A lone tryptophan lies among the acidic side chains of a largely helical site on the target, a DNA binding protein from an unclassified Caudoviricetes virus. The binder is a nanobody. All structures here, and the direction of every change in binding, come from computation and have not been checked by experiment.

Target sequence: MSEQTPYPQNRRLADARDDILTVHEFLDWCESQDIVLATPDDRDRLVKISEDTVTLVERSFGIDSAAVEAERRAMLESLRRPA

Starting nanobody: EVQLVESGGGLVQPGGSLRLSCAASGSTFNTIRKAWYRQAPGKGRELVAGIYRSGYLDYADSVKGRFTISRDNAKNTLYLQMNSLRPEDTAVYYCAFKIVESSSGRAELYWGQGTLVTVSS

Co-folded model of the target and the binder:
Amino acid sequence: MSEQTPYPQNRRLADARDDILTVHEFLDWCESQDIVLATPDDRDRLVKISEDTVTLVERSFGIDSAAVEAERRAMLESLRRPA
Amino acid sequence: EVQLVESGGGLVQPGGSLRLSCAASGSTFNTIRKAWYRQAPGKGRELVAGIYRSGYLDYADSVKGRFTISRDNAKNTLYLQMNSLRPEDTAVYYCAFKIVESSSGRAELYWGQGTLVTVSS
């Protein structure tokens, strides 16, 4: 059991990287077959999703893309500080 | 920035062979697909051969059995071995990597500048 880490969202992302890239491979194959992701609108018509693919896939792995970005900014800040 | 540089093009007689190379530099860690495309004069760009990160291979019907795509991940280099070349293989050949980019929110396609292959007697 790991103790509290300072960058848990980036840790989750790193741990899931291979699986995440496999999902992106599948989505790329879908694109090549003219298969798109869509959700029903208020009239039950299928509308292509507007969410970007990186955010969608990360969310499906329990990863918050905004939190990943915030953690990366914090990492960069910690590297710039003397001592 | 991602840079792809093709080499190995040239003039060859029908039935001959060439090996194309594509050297990649920059942030290519999240590449999900590497491919060769070609564009003949007056025609659109078409897929020749692709290799997915998983190892799945995809060849155009016109090149099956004659062309072999391969990669060297340690050198970050993609290859295309072209055998039994025909005049209709004459084209500019482009290397392309599809890379998952957090900044754009999707997988992006990066292109090299191309290398000319001419098959003529």

Numbering is sequential along each chain and follows no antibody scheme. Swaps are always in the nanobody, and the residues it contacts are the target's. Each variant is built on and compared with the current lead, initially the starting nanobody.

## Positions 29 and 100

F29Q with V100T is predicted to be severely damaging. The nanobody's Phe29 rests against target Arg17, and Val100 against Leu21 and His24. The variant cannot be reliably placed, perhaps because polar side chains suit this packing poorly.

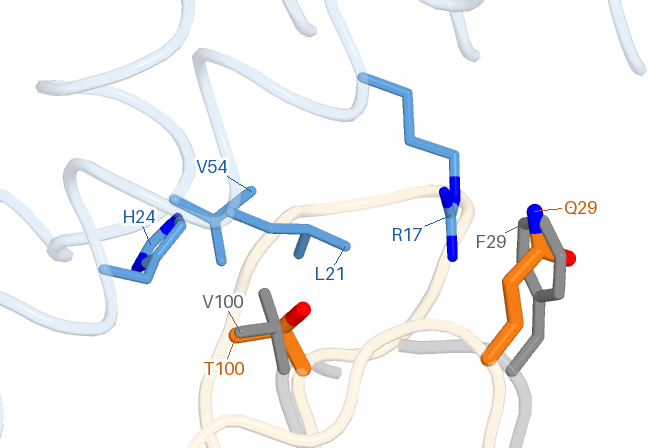
F29Q and V100T overlaid on the earlier pose near target Arg17, Leu21 and His24, with old side chains gray, new ones orange and target residues blue. The close-ups each come from a single predicted structure, whose polar contacts are dashed; only those that persist from model to model count as bonds in the text.

## Positions 30, 52 and 53

With N30L, Y52W and R53G, the modelled interface deteriorates. In the lead, Asn30 hydrogen-bonds to target Arg17, Tyr52 hydrogen-bonds to Asp28, and Arg53 pairs with Asp18. No convincing pose emerges to show which change matters.

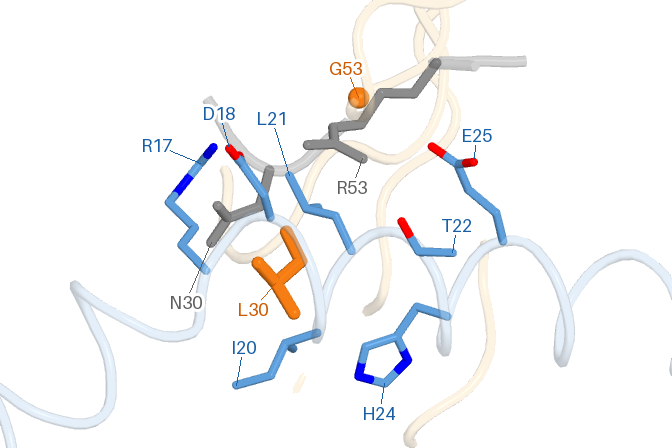
N30L and R53G beside target Arg17, Asp18 and Leu21.

## Positions 29, 33 and 105

F29T, R33V and G105R together improve the modelled interface greatly. In CDR3, Gly105 offers only backbone hydrogen bonds, to target Thr53 and Val54. Arg105 instead lies against Leu13, Val54, Glu58 and Val68 and forms salt bridges with Glu58 and Glu69, despite the nearby Arg72. Its long stem and charged tip plausibly suit this partly greasy, partly acidic patch.

The nanobody's Thr29 keeps a backbone bond to Arg17, Val33 settles against Asp28, and Ser102 and Ser103 gain backbone bonds to Arg72, so credit may be shared. This variant becomes the current lead.

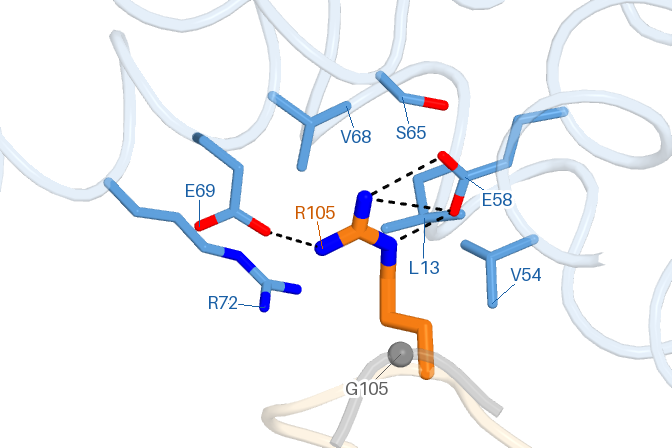
G105R among target Leu13, Glu58, Val68 and Glu69, with the old binder overlaid on the new pose.

## Positions 52 and 53

Y52I plus R53W is predicted to be highly damaging, and no reliable pose is found. Isoleucine cannot reproduce Tyr52's hydrogen bond to target Asp28, nor tryptophan Arg53's salt bridges to Asp18 and Glu25.

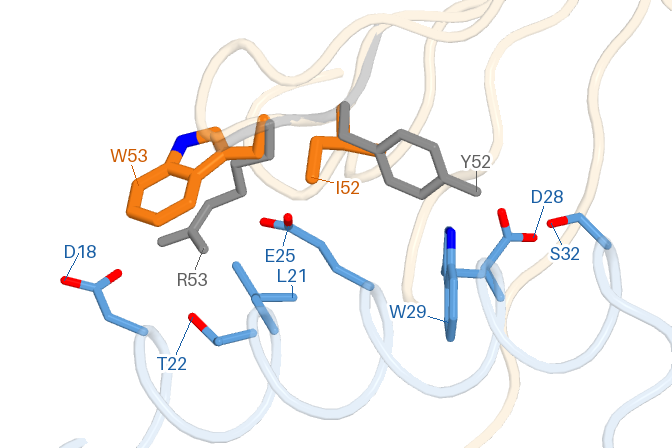
Y52I and R53W overlaid on the earlier pose near target Asp18, Glu25 and Asp28.

## Positions 52, 98 and 105

The modelled interface deteriorates sharply under Y52R, K98D and R105D. The lead's Lys98 pairs with target Asp28 and Glu31, and its Arg105 with Glu58 and Glu69. Aspartates facing these acids probably cause repulsion, but with the pose uncertain, Y52R cannot be judged separately.

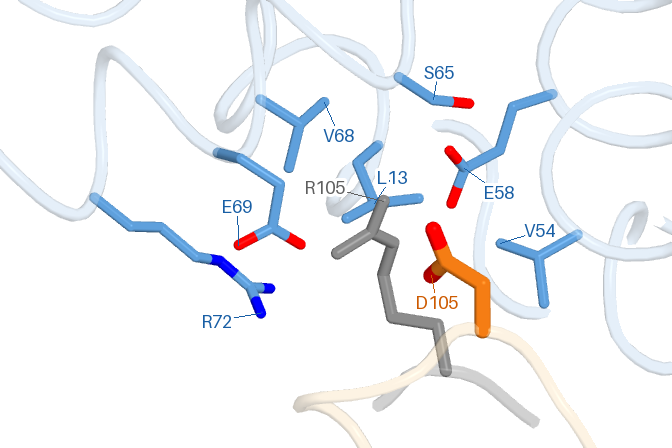
R105D overlaid on the earlier pose near target Glu58 and Glu69.

## Positions 53 and 58

Combining R53T with D58Y is predicted to do major damage. Arg53 bridges to target Asp18 and Glu25, bonds to Thr22 and covers Leu21, whereas the short threonine only grazes Glu25. The nanobody's Tyr58 finds no lasting partner, and the backbone bonds to Arg72 disappear.

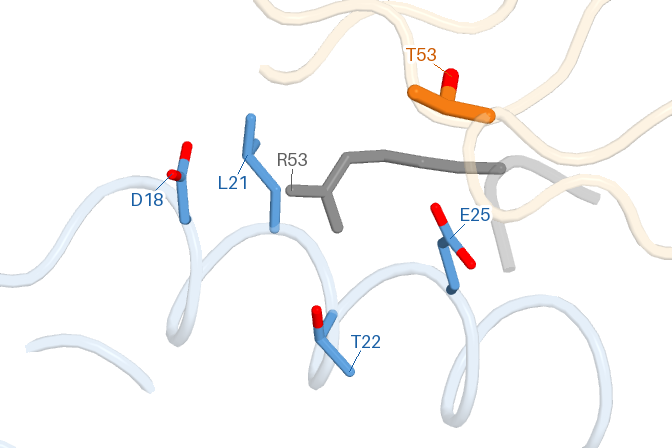
R53T beside target Asp18, Leu21, Thr22 and Glu25.

## Positions 105 and 107

R105S and A107P cause the modelled interface to deteriorate. Ser105 hydrogen-bonds to target Glu58 but loses arginine's salt bridges and packing. Pro107 meets His24, where alanine had no stable contact, apparently without making up the loss.

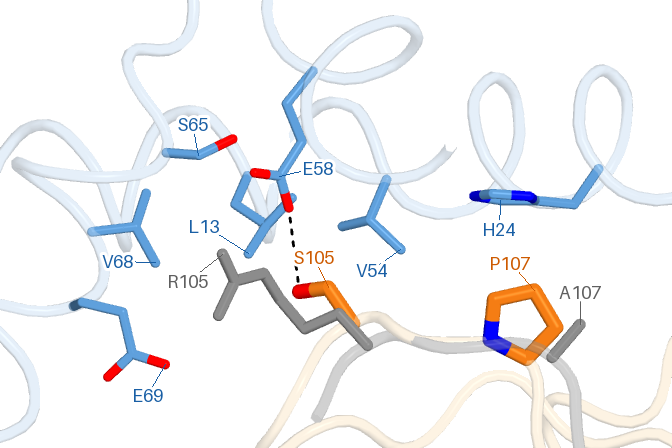
R105S and A107P near target His24, Glu58 and Glu69.

## Positions 30, 53 and 106

The set N30A, R53H and R106K is predicted to be very damaging. Ala30 loses the hydrogen bond to target Arg17, and His53 keeps only the packing on Leu21. Lys106, although still positive, does not retain arginine's salt bridge to target Asp52.

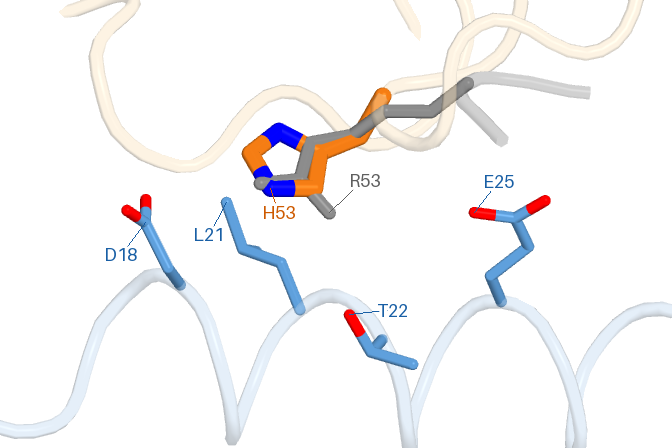
R53H beside target Asp18, Leu21, Thr22 and Glu25.

## Positions 101 and 107

E101P with A107P is predicted to be advantageous. Pro107 again rests on target His24, while position 101 has no persistent contact before or after, and Arg105 slips off Val54. The contacts explain little; the prolines may stiffen CDR3, and removing a glutamate may help near an acidic surface. Both swaps enter the current lead.

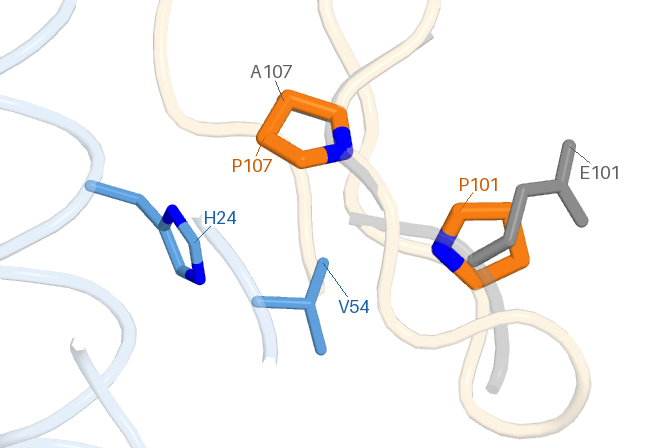
E101P and A107P near target His24 and Val54.

## Positions 52, 56 and 98

Under Y52W, Y56F and K98Q, the modelled interface deteriorates badly and the pose becomes uncertain. The nanobody's Tyr56 only brushes target Trp29, so the likelier causes lie at Asp28, which the lead holds through Tyr52's hydrogen bond and Lys98's charge.

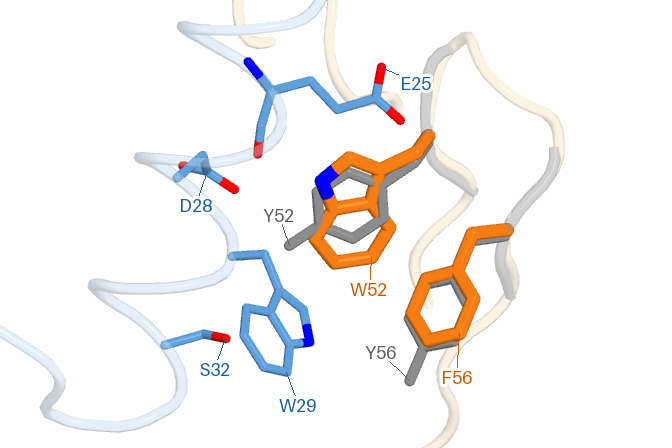
Y52W and Y56F overlaid on the earlier pose near target Asp28 and Trp29.

## Positions 105 and 107 again

R105G paired with P107R is predicted to be heavily damaging. Arg107 lies along target His24, Leu27 and Asp28 and pairs with Glu31. Gly105, however, makes only a backbone bond to target Asp52, and Arg106 loses its partners. An arginine at 107 appears no substitute for one at 105.

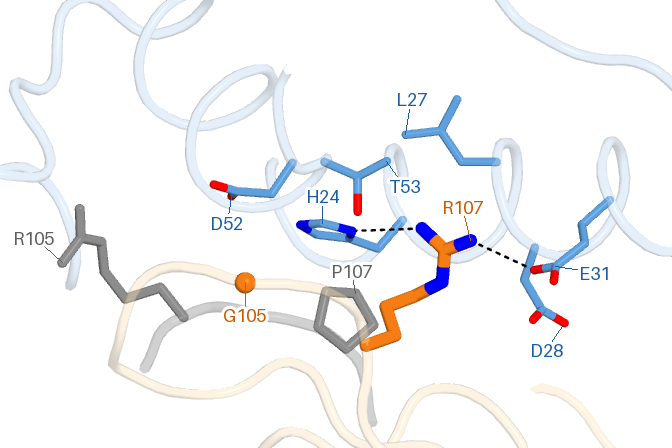
R105G and P107R near target His24, Glu31 and Asp52, with the old binder overlaid on the new pose.

## Positions 100 and 105

V100I and R105T bring a large deterioration in the modelled interface. Ile100 covers target Leu21 and His24 as valine does. Thr105 bonds to Glu58 and His24 and touches Ile63, but gives up the salt bridges and the packing on Leu13 and Val68, which seems the greater change.

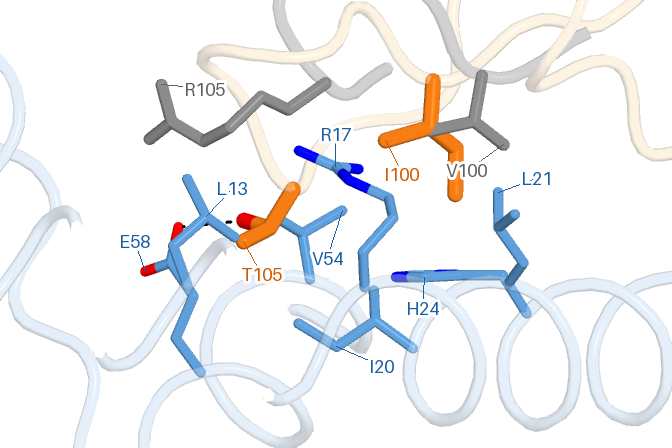
V100I and R105T near target Leu13, Leu21, His24 and Glu58.

## Positions 53 and 54

For R53F with S54V, the predicted damage is severe. The nanobody's Phe53 makes a backbone bond to target Glu25 but cannot pair with Asp18, and its Val54 merely leans on Glu25, where serine formed hydrogen bonds. Tyr52 also releases Asp28. Nonpolar side chains seem ill suited to these acids.

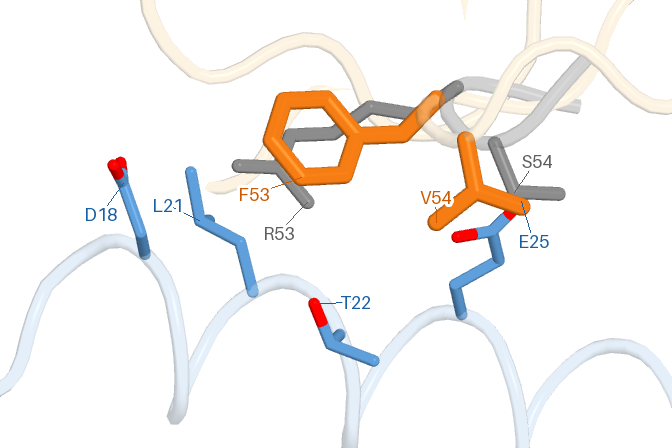
R53F and S54V beside target Asp18, Thr22 and Glu25.

## Positions 56 and 105

With Y56I and R105H, the modelled interface deteriorates steeply. Ile56 loses only a glancing contact with target Trp29. His105 still sits against Leu13, Glu58 and Val68 and hydrogen-bonds to Glu58, but forms no salt bridge, suggesting that filling this patch without a full positive charge is insufficient.

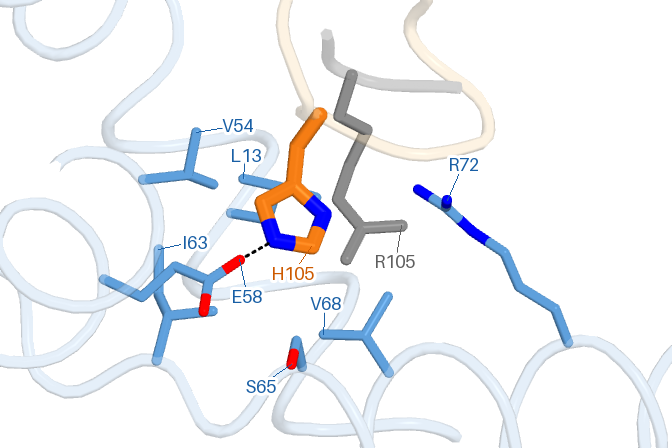
R105H among target Leu13, Glu58, Ser65 and Val68.

## Positions 53, 105 and 107

R53K, R105S and P107Q are predicted to be strongly damaging, with no dependable pose. They alter the side chains that meet target Asp18, Glu58 and Glu69, and His24, respectively. Lysine keeps the charge at 53, but its own effect is hidden by the other swaps.

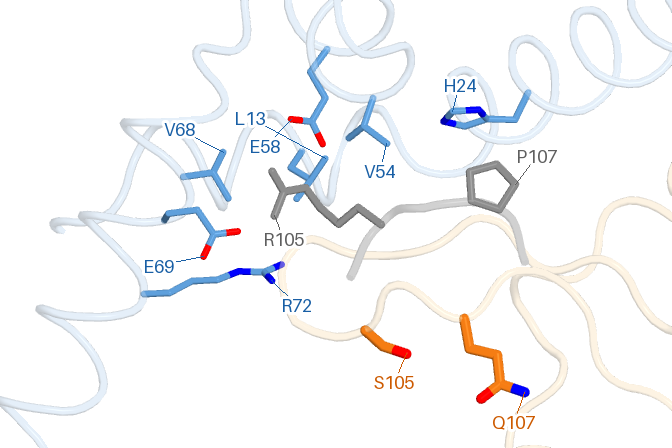
R105S and P107Q overlaid on the earlier pose near target His24, Glu58 and Glu69.

## Positions 30 and 52

With N30G and Y52R, the modelled interface improves. The nanobody's Arg52 preserves tyrosine's packing on target Glu25, Asp28 and Trp29, and turns the hydrogen bond with Asp28 into a salt bridge, a plausible source of the gain. Gly30 gives up asparagine's bond to Arg17, while Val100 gains a backbone bond to it. The current lead takes both swaps.

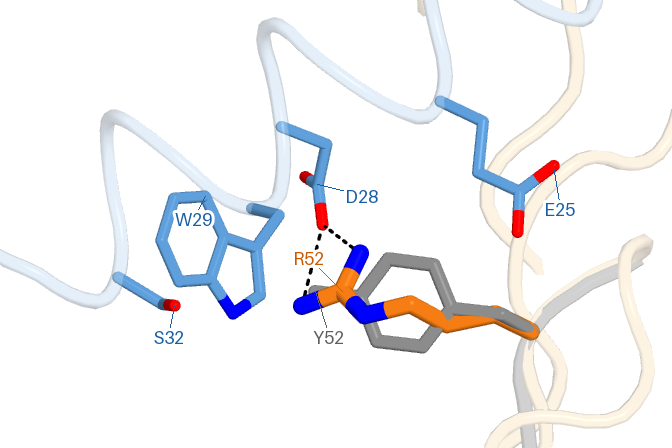
Y52R beside target Glu25, Asp28 and Trp29.

## Positions 52 and 107

R52F alongside P107R is predicted to be damaging. Phe52 touches only target Glu25, abandoning Asp28 and Trp29. Arg107 pairs with Asp28 and Glu31, yet these new salt bridges evidently do not offset what is lost.

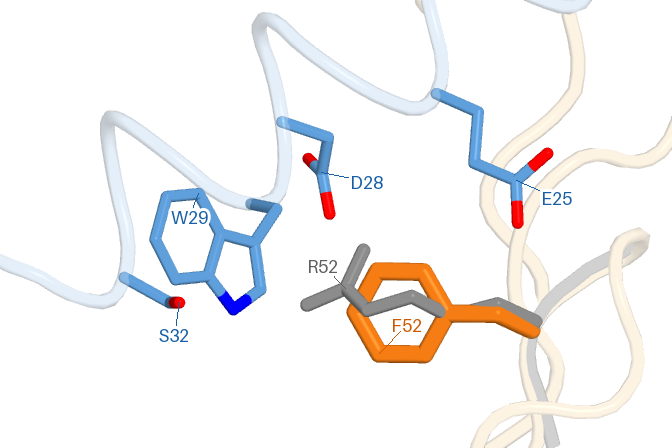
R52F beside target Glu25, Asp28 and Trp29.

## Positions 52 and 106

The modelled interface deteriorates greatly with R52Y and R106G. The nanobody's Tyr52 keeps the packing but returns to a hydrogen bond with target Asp28. Gly106 loses the salt bridge to target Asp52 and most contact with Val54. Earlier leads carried Tyr52, so the size of the drop hints that Arg106 matters too.

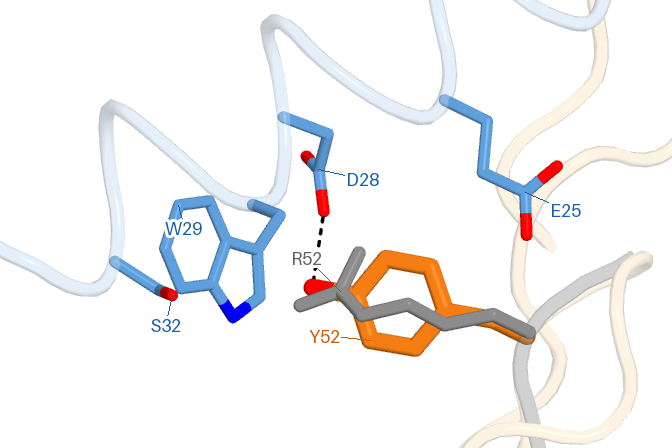
R52Y beside target Glu25, Asp28 and Trp29.

## Positions 53 and 103

R53D together with S103T is predicted to be very damaging. The nanobody's Asp53 finds a salt bridge with target Arg17 but forfeits Asp18, Leu21 and Thr22, and Thr103 loses the backbone bond to Arg72. Pairing with Arg17 seems a poor trade on this mostly acidic helix.

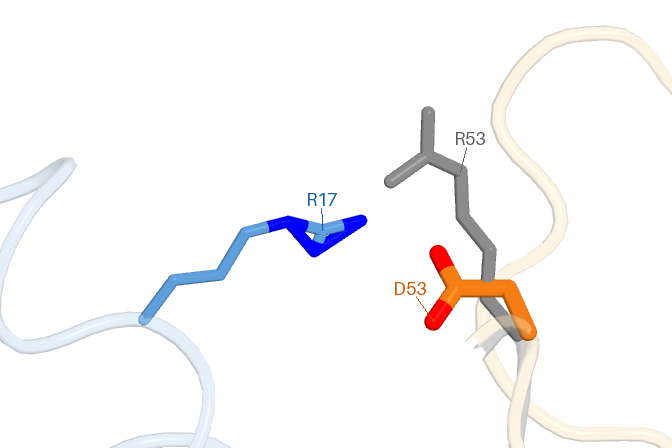
R53D beside target Arg17, with the old binder overlaid on the new pose.

## What the predictions favor

The best design carries F29T, N30G, R33V, Y52R, E101P, G105R and A107P. Its interface is modelled with confidence and is greatly improved over the start.

Final nanobody: EVQLVESGGGLVQPGGSLRLSCAASGSTTGTIVKAWYRQAPGKGRELVAGIRRSGYLDYADSVKGRFTISRDNAKNTLYLQMNSLRPEDTAVYYCAFKIVPSSSRRPELYWGQGTLVTVSS

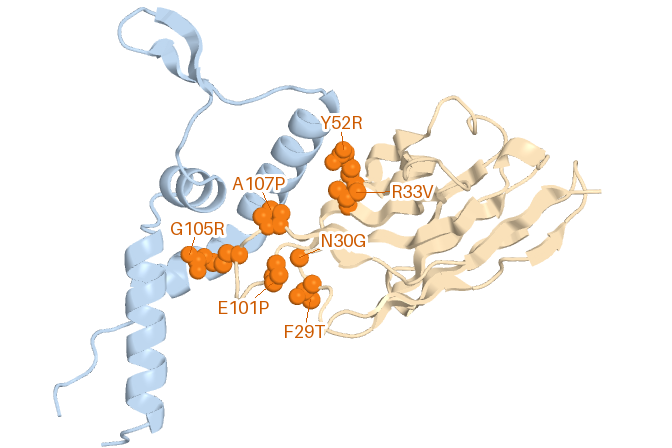
The final complex, with the target pale blue, the nanobody pale orange and the side chains that differ from the start as orange spheres.

Every variant combines swaps, so preferences at single positions remain inferences. The predictions chiefly favor long, positive side chains that pack against the target while reaching its acids. In CDR2, these are Arg52 for target Asp28 and Trp29, and Arg53 for Asp18, Leu21 and Thr22. In CDR3, they are Lys98 for Asp28 and Glu31, Arg105 for Glu58, Glu69 and the nonpolar Leu13 and Val68, and Arg106 for target Asp52.

Around them, the modelled interface uses the nanobody's nonpolar Ile32 and Val100 over target Leu21 and His24, Pro107 against His24, Ser54 to hydrogen-bond with Glu25, and Ser102 and Ser103 for backbone bonds to Arg72. The predictions disfavor acids at 53, 98 or 105, short or uncharged replacements for the arginines, and nonpolar side chains in place of those that bond to Glu25 and Asp28. Positive charge added at 107 does not appear to make up for charge removed from 52 or 105.